# Designing a binder for a basic patch beside a proline-tryptophan ledge

The target is a SixA phosphatase family protein from the bacterium Ilumatobacter. Enzymes of this family are best known for removing phosphate from histidines on signalling proteins. The site poses two chemical problems side by side. One half is rich in arginine and lysine, which invites acidic partners. The other is a ledge of prolines, a tryptophan and a few aliphatic side chains, which has little use for charge and offers surface for greasy or aromatic groups. A small binder has to satisfy both at once.

The structures here are computed models, and so are the verdicts on binding, which were read from those models; nothing was measured in a lab.

Target sequence: MGKSAEIYLIRHSKAGERRVWNGQDVDRPLSKTGWKQSQAVARRLSKKNITALYASPYVRCMQTLEPLGQLAGLPVQPEQRLFEDEPFEPVLALINEVEDGSVLCSHGDIIPAVINALVRRGMEVETPPDWGKASVWVLRRKGDRITRGKVWPPPVLSAKSTKK

Starting binder sequence: NRRRRLFRRLRRLYRQLYRLVYPGSPPSIDDDDDDDDDEDDVSQFAAFIQMSPYSKSPRYRRLRRRFFRAYRRFRRQ

Backbone model:
Amino acid sequence: MGKSAEIYLIRHSKAGERRVWNGQDVDRPLSKTGWKQSQAVARRLSKKNITALYASPYVRCMQTLEPLGQLAGLPVQPEQRLFEDEPFEPVLALINEVEDGSVLCSHGDIIPAVINALVRRGMEVETPPDWGKASVWVLRRKGDRITRGKVWPPPVLSAKSTKK
Amino acid sequence: NRRRRLFRRLRRLYRQLYRLVYPGSPPSIDDDDDDDDDEDDVSQFAAFIQMSPYSKSPRYRRLRRRFFRAYRRFRRQ
Repeated sequence: MGKSAEIYLIRHSKAGERRVWNGQDVDRPLSKTGWKQSQAVARRLSKKNITALYASPYVRCMQTLEPLGQLAGLPVQPEQRLFEDEPFEPVLALINEVEDGSVLCSHGDIIPAVINALVRRGMEVETPPDWGKASVWVLRRKGDRITRGKVWPPPVLSAKSTKK
Repeated sequence: NRRRRLFRRLRRLYRQLYRLVYPGSPPSIDDDDDDDDDEDDVSQFAAFIQMSPYSKSPRYRRLRRRFFRAYRRFRRQ
């Protein structure tokens, strides 16, 4: 029985600059701003019925979901199909496999490709698109199809905040 | 260096094209940050332009041509 359900597709939050990172790219962590973005995304998503968290095994993707995992009491599960520089088609299969309320975190090359593929397959886009880091695509699933999508733009943060 | 200059040009063209399609709806607020050297964004820019309705305006068409010319150069770097 098809239920009206949401799947969340997130581009990882801001990471440190690629050009100054001297480790492996897979290990490049979130920047200070990226952590603040992830915390804001977590607060908003914690109000939803979140059931599972999947992230590309890259540190920045795992870290993006870490605050939500803590708030929701859910482990962040590494998922190879969400890798950077890989075909996007396995992500379409993953979306069909995951339960309602799942959160998928991936990269700036994958997210737009997946959304474009969903649009070609009939998904109606309800908002201007936004692919910024920490954007959240809210995908409405009906039965075995993704019928609607809207995006929450990246959260607005103060330039410097000492308020906690 | 050449790659960074091409990236900044692509970002500028993307923002111009975005504003023509969605006036009053600026693209992501955090795209102005210095950590925007993240070259994953180039795929984002191209995907947006390919997804957007084909524009009738001469200005949109001119900017789109400039974008894809720079995009091809960026990919060769």

The binder is a 77-residue minibinder made of three helices. In the starting model, its second helix lay across the site. Binder residues D38 and D40 formed salt bridges with the target's R18, while D41 paired with R11. Further along, binder F48 packed on target P129, and M51 on N116 and W131. From the loop before that helix, Y22 covered P128 and P129. Each round below changed the template, meaning the best design so far.

## Round 1: Y18F/D35E/D41F

The log for Y18F/D35E/D41F reads: binder likely tighter than the starting design. It became the template. Y18, on the first helix, had hydrogen-bonded to the backbone of target P129; F18 packed on P128 instead. D35 had rested against K14, but E35 held no steady contact. D41 gave up its salt bridge with R11, and F41 found no steady partner.

The pose also shifted. Binder D40 now paired with R11, and A47 packed on W131, while D33 lost its salt bridge with K14. Binder R4 no longer sat near the like-charged R19, which may have helped. The three edits came together, so none can be credited alone.

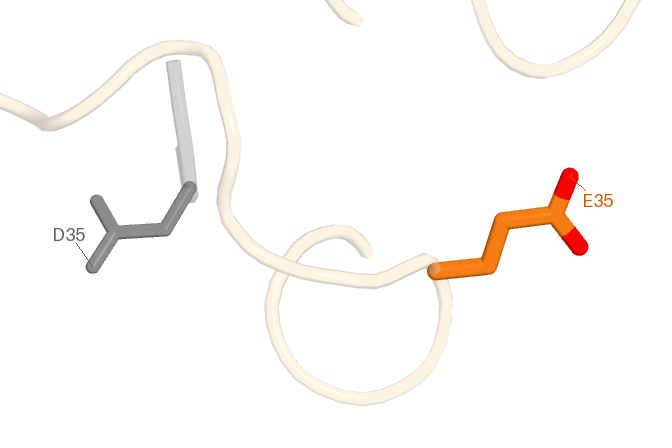
Close-up of D35E, with the old side chain in gray and the new one in orange; no target residue (blue) is close enough to be drawn. Here and below, any dashes link polar atoms that lie close in one sampled model; some don't hold up in repeat predictions, and the text doesn't count them.

## Round 2: D32S/D40R/F48E

The binder with D32S/D40R/F48E should bind the target far less avidly than the template, which stayed as it was. D32, in the loop, had no steady contact to lose. D40 on the second helix held a salt bridge with target R11, and F48 packed on P129. The model gave no trustworthy placement for the edited binder, so its new contacts cannot be read.

The likely trouble is charge: D40R sets a positive side chain against a positive patch, and F48E puts a charge where a ring had met a proline. The round does not separate the two.

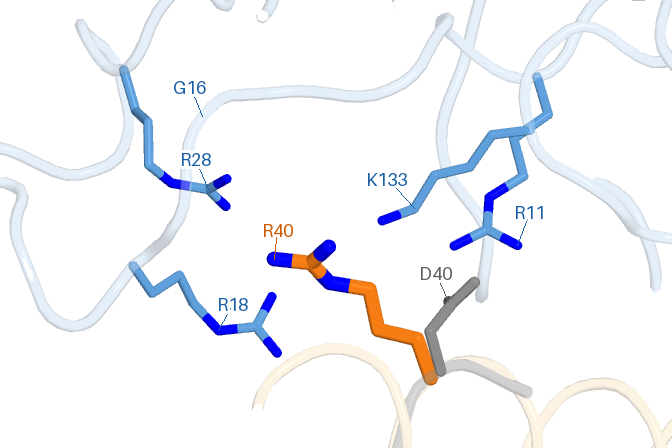
Close-up of D40R, with target residues R11, G16, R18, R28 and K133.

## Round 3: Y22L

Y22L seems to diminish affinity severely, by the model's reckoning, and the template was kept. Y22 sits in the loop between the first two helices, where its ring packed on target P128 and P129. Leucine is also greasy, but it is smaller and has no aromatic ring. With this single edit the predicted complex lost its definition. Aromatic rings pack well on prolines, and losing that face is a plausible reason.

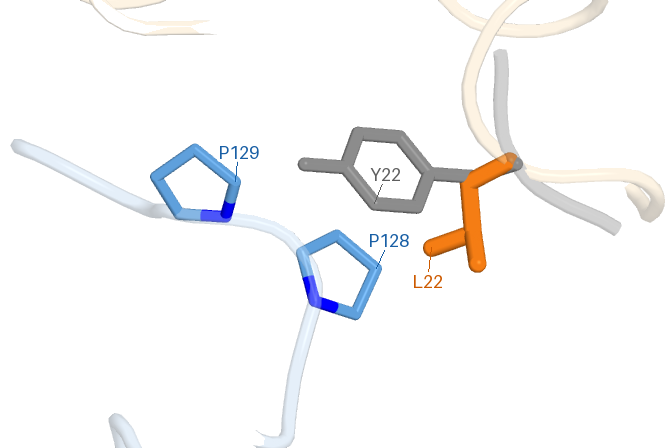
Close-up of Y22L, with target residues P128 and P129.

## Round 4: M51F

What M51F produces, where the target is concerned, is much weaker predicted binding, so the template did not change. M51, on the second helix, reached into the greasiest part of the site and touched target I115, N116, V125, P129 and W131. Phenylalanine is a reasonable guess for such surroundings, yet the model could not place the edited binder with any confidence. The old contacts do not explain why. A stiffer, bulkier ring may have fitted poorly in this particular pose.

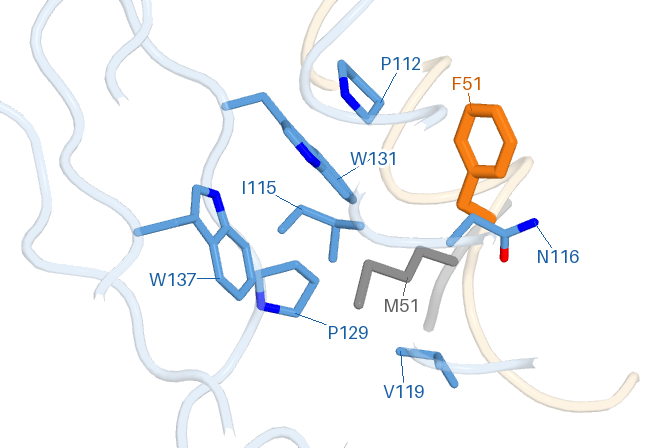
Close-up of M51F, with target residues P112, I115, N116, V119, P129, W131 and W137.

## Round 5: P27N

The log for P27N reads: binder likely on par with the template. With no gain predicted, the edit was not carried forward. P27, in the loop, had only grazed target D130, and N27 made no steady contact.

The pose shifted around it. The neighboring S28 hydrogen-bonded to D130 and packed on P154, and binder E35 formed a salt bridge with R28. Those look like gains, but the prediction did not reward them, and the contacts do not show what offset them.

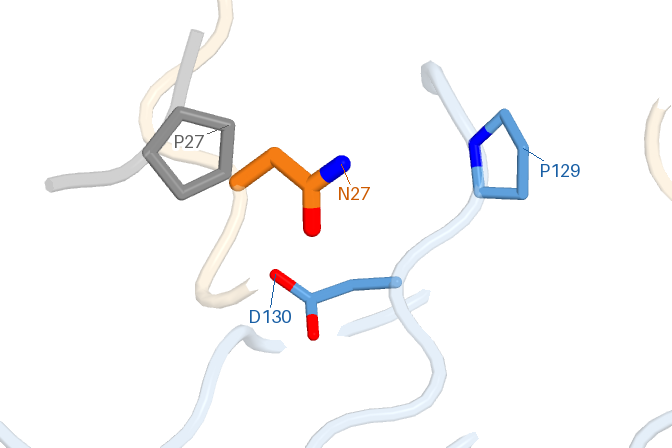
Close-up of P27N, with target residues P129 and D130.

## Round 6: Y22K

The binder with Y22K should bind the target far less avidly than the template, which remained in place. The position is again the loop tyrosine lying on target P128 and P129. Lysine swaps the ring for a flexible chain ending in a positive charge, and no reliable pose came out. Both changes suit the site poorly: the prolines lose an aromatic partner, and the nearby surface is already strongly basic.

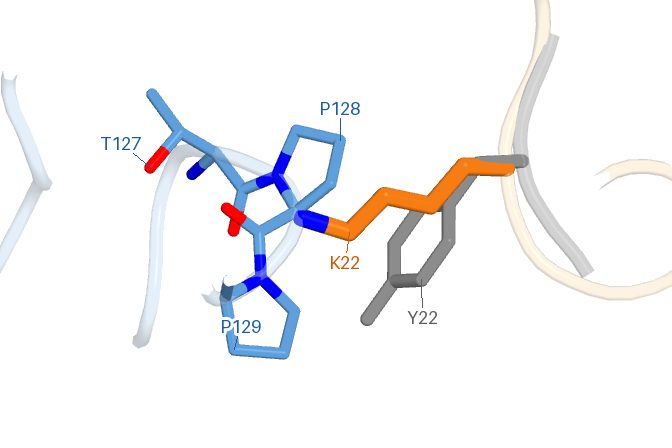
Close-up of Y22K, with target residues T127, P128 and P129.

## Round 7: Y22Q/D34F/F48A

Y22Q/D34F/F48A seems to diminish affinity by a wide margin in the predictions, and the template stood. Y22 had packed on P128 and P129, and F48 on P129. D34, in the loop, lay against target E17, a neighbor of like charge.

Replacing D34 removed that repulsion, but the other two edits took both aromatic rings away from the prolines. The modelled complex did not hold together well enough to show new contacts. Loss of ring packing is the likelier cause, though the three edits cannot be told apart.

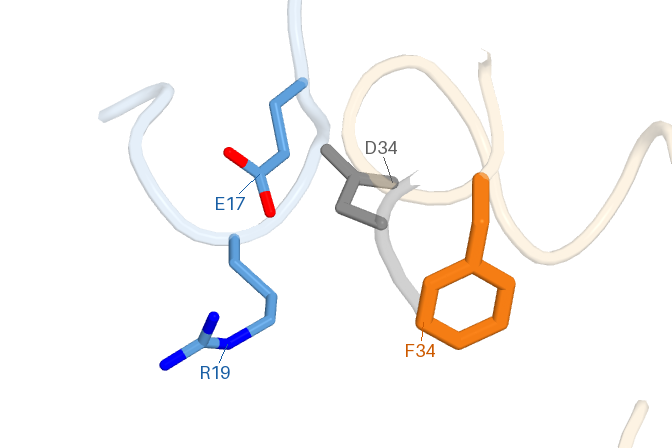
Close-up of D34F, with target residues E17 and R19.

## Round 8: D38R

What D38R produces, where the target is concerned, is tighter predicted binding, and the edit joined the template. D38 sits on the second helix. It had paired with R18 in the starting design, but by this point it had no steady contact with the target, and R38 had none either.

The benefit appeared elsewhere as the pose shifted. Binder D34 formed a salt bridge with K14, and the side chain of D36 hydrogen-bonded to the backbone of R18. One possible reason is that a positive residue eased the crowding of negative charge within the binder's own acidic stretch.

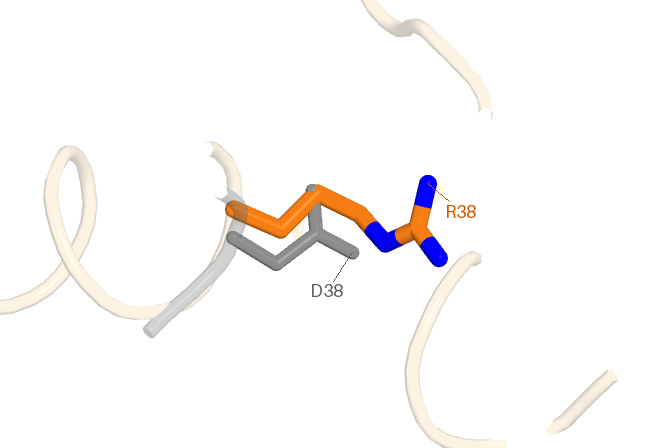
Close-up of D38R; no target residue is close enough to be drawn.

## Round 9: Y22F/P27Y/D40Y

The log for Y22F/P27Y/D40Y reads: binder likely much looser than the template. None of the three was kept. F22 still packed on target P128, now with D130 and P153, but lost P129. P27 had barely met D130, and Y27 met nothing steadily.

The sharpest change was at position 40. D40 had paired with R11 and packed on K133. Y40 instead hydrogen-bonded to the backbone of D109 and packed on D109 and P112, in a different overall pose. Losing the acid that faced R11 probably mattered, but this round cannot say how Y22F would fare alone.

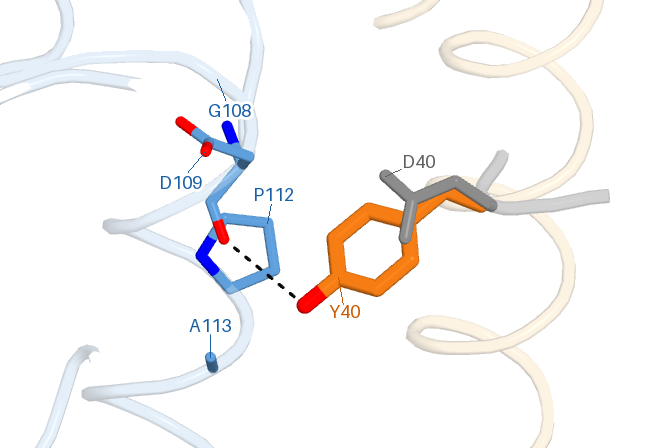
Close-up of D40Y, with target residues G108, D109, P112 and A113.

## Round 10: F18M/A47Y/F48Q

The binder with F18M/A47Y/F48Q should bind the target far less avidly than the template, which carried on unchanged. All three positions touched the ledge: F18 packed on P128, A47 on W131 and F48 on P129. The edits removed two rings and put a large one where a small alanine had been.

No dependable pose emerged. Crowding at position 47 and a polar side chain at 48 are both plausible causes, and the round does not choose between them.

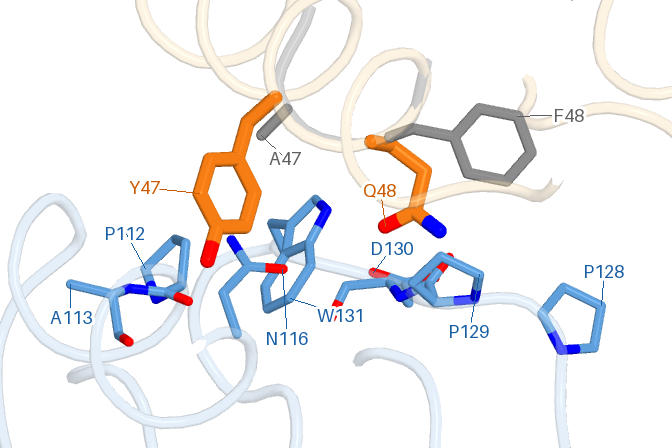
Close-up of F48Q and A47Y, with target residues P112, A113, N116, P128, P129, D130 and W131.

## Round 11: D36E/D40L/M51G

D36E/D40L/M51G seems to diminish affinity heavily, as modelled, and the template was retained. D36 had hydrogen-bonded to the backbone of R18 and packed on that residue. D40 held its salt bridge with R11, and M51 packed on I115, P129 and W131.

D36E kept the charge but lengthened the side chain, D40L dropped the charge, and M51G removed the side chain altogether. The predicted complex became too uncertain to read. Losing both a salt-bridging acid and a greasy anchor would be costly, though the share of each is unknown.

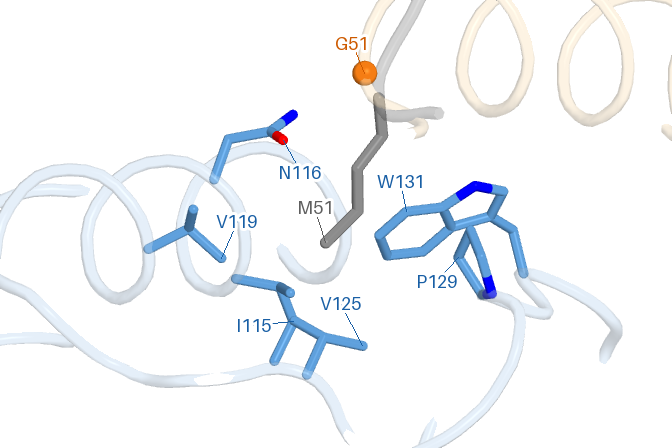
Close-up of M51G, with target residues I115, N116, V119, V125, P129 and W131.

## Round 12: M51F

What M51F produces, where the target is concerned, is tighter predicted binding, and F51 entered the template. This is the same edit as in round 4, now made in a binder that carries R38. M51 had touched I115, P129 and W131. F51 kept all three and added N116, V119 and V125.

A broad aromatic ring suits a pocket lined by aliphatic side chains, a proline and a tryptophan. The opposite verdict in round 4 suggests that the benefit depends on the surrounding pose, although the contacts do not show exactly how.

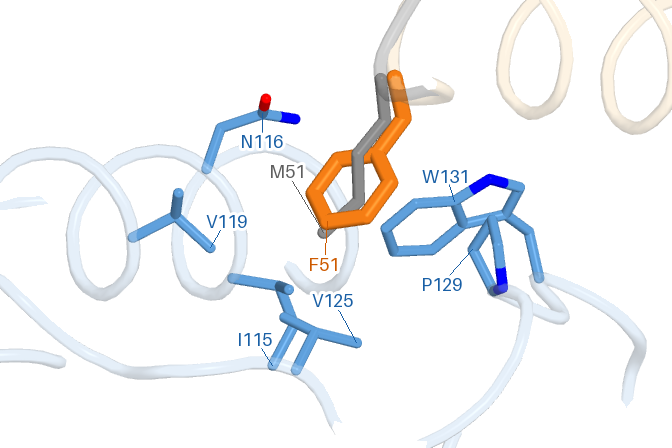
Close-up of M51F, with target residues I115, N116, V119, V125, P129 and W131.

## Round 13: S25E/I49L/A70I

The log for S25E/I49L/A70I reads: binder likely much looser than the template. The edits were dropped. S25 lies in the loop, I49 on the second helix and A70 on the third. None had a steady contact with the target, before or after.

The contacts therefore do not explain the result. A disturbance inside the binder is possible, but nothing here shows it or singles out one edit.

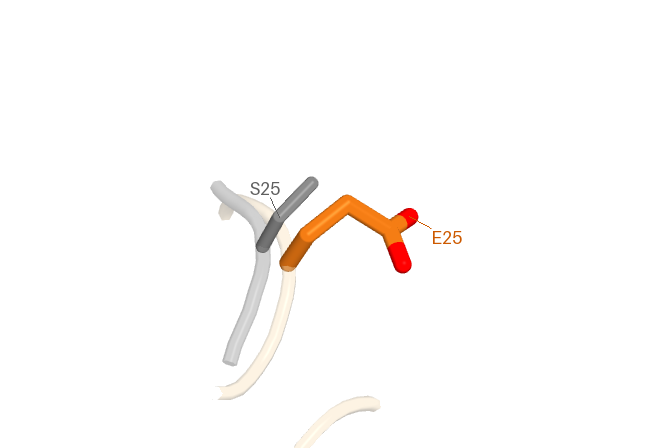
Close-up of S25E; no target residue is close enough to be drawn.

## Round 14: Y22R

The binder with Y22R should bind the target far less avidly than the template, which was left alone. Y22 was still packed on target P128 and P129. Arginine is long enough to reach across a surface, but it is not aromatic and it brings a positive charge to a basic neighborhood. The model offered no convincing pose, which fits the results for lysine and leucine here.

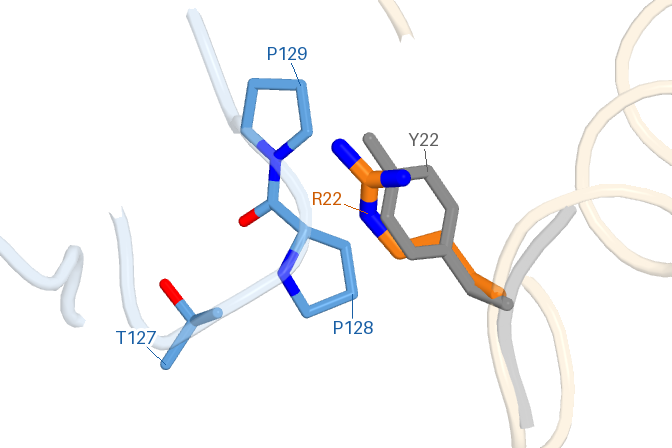
Close-up of Y22R, with target residues T127, P128 and P129.

## Round 15: A47P

A47P seems to diminish affinity greatly, on the computed evidence, and was not adopted. A47 sits within the second helix and packed on target W131. Proline is small enough, but it generally disrupts a helix when placed in its interior. That could disturb the neighboring contact residues as well, and the predicted complex lost its clear arrangement.

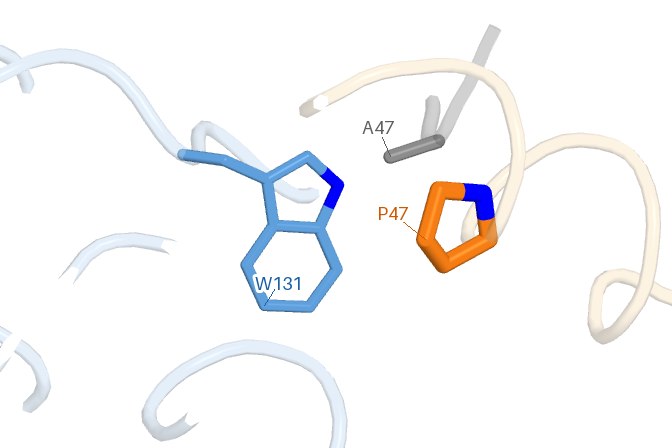
Close-up of A47P, with target residue W131.

## The best design

The best design is the one from round 12. It carries Y18F, D35E, D38R, D41F and M51F, and is predicted to bind far more tightly than the starting binder.

Final binder sequence: NRRRRLFRRLRRLYRQLFRLVYPGSPPSIDDDDDEDDREDFVSQFAAFIQFSPYSKSPRYRRLRRRFFRAYRRFRRQ

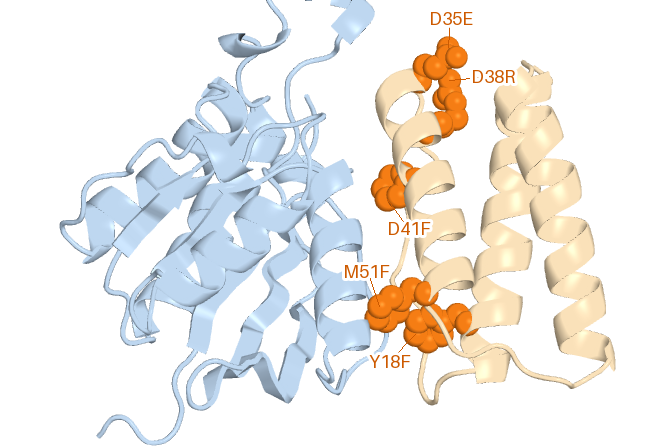
The whole final complex, with the target in pale blue, the binder in pale orange and the side chains that differ from the start as orange spheres.

## What this target wants from a binder

On the basic side, the predictions favor well-placed acids. In the final model, D40 pairs with target R11, D34 and D37 pair with K14, and D36 hydrogen-bonds to the backbone of R18. Arginine, tyrosine and leucine at position 40 all appeared in losing rounds, but always beside other edits, so the case for aspartate there is strong rather than proven. More acid is not automatically better: D38R helped without touching the target.

On the ledge, the predictions favor aromatic rings. Y22 on P128 and P129 is the clearest case, since leucine, lysine and arginine each failed there alone. Phenylalanine remains unresolved. F48 on P129 looks worth keeping, though its replacements were only tried in company. F51 suits the pocket around I115, V119 and W131, provided the pose accommodates it.

Position 47 favors a small residue that keeps the helix intact: proline failed alone, and tyrosine failed in a group. Avoid positive charge at position 22, and do not assume that residues far from the target are free to change.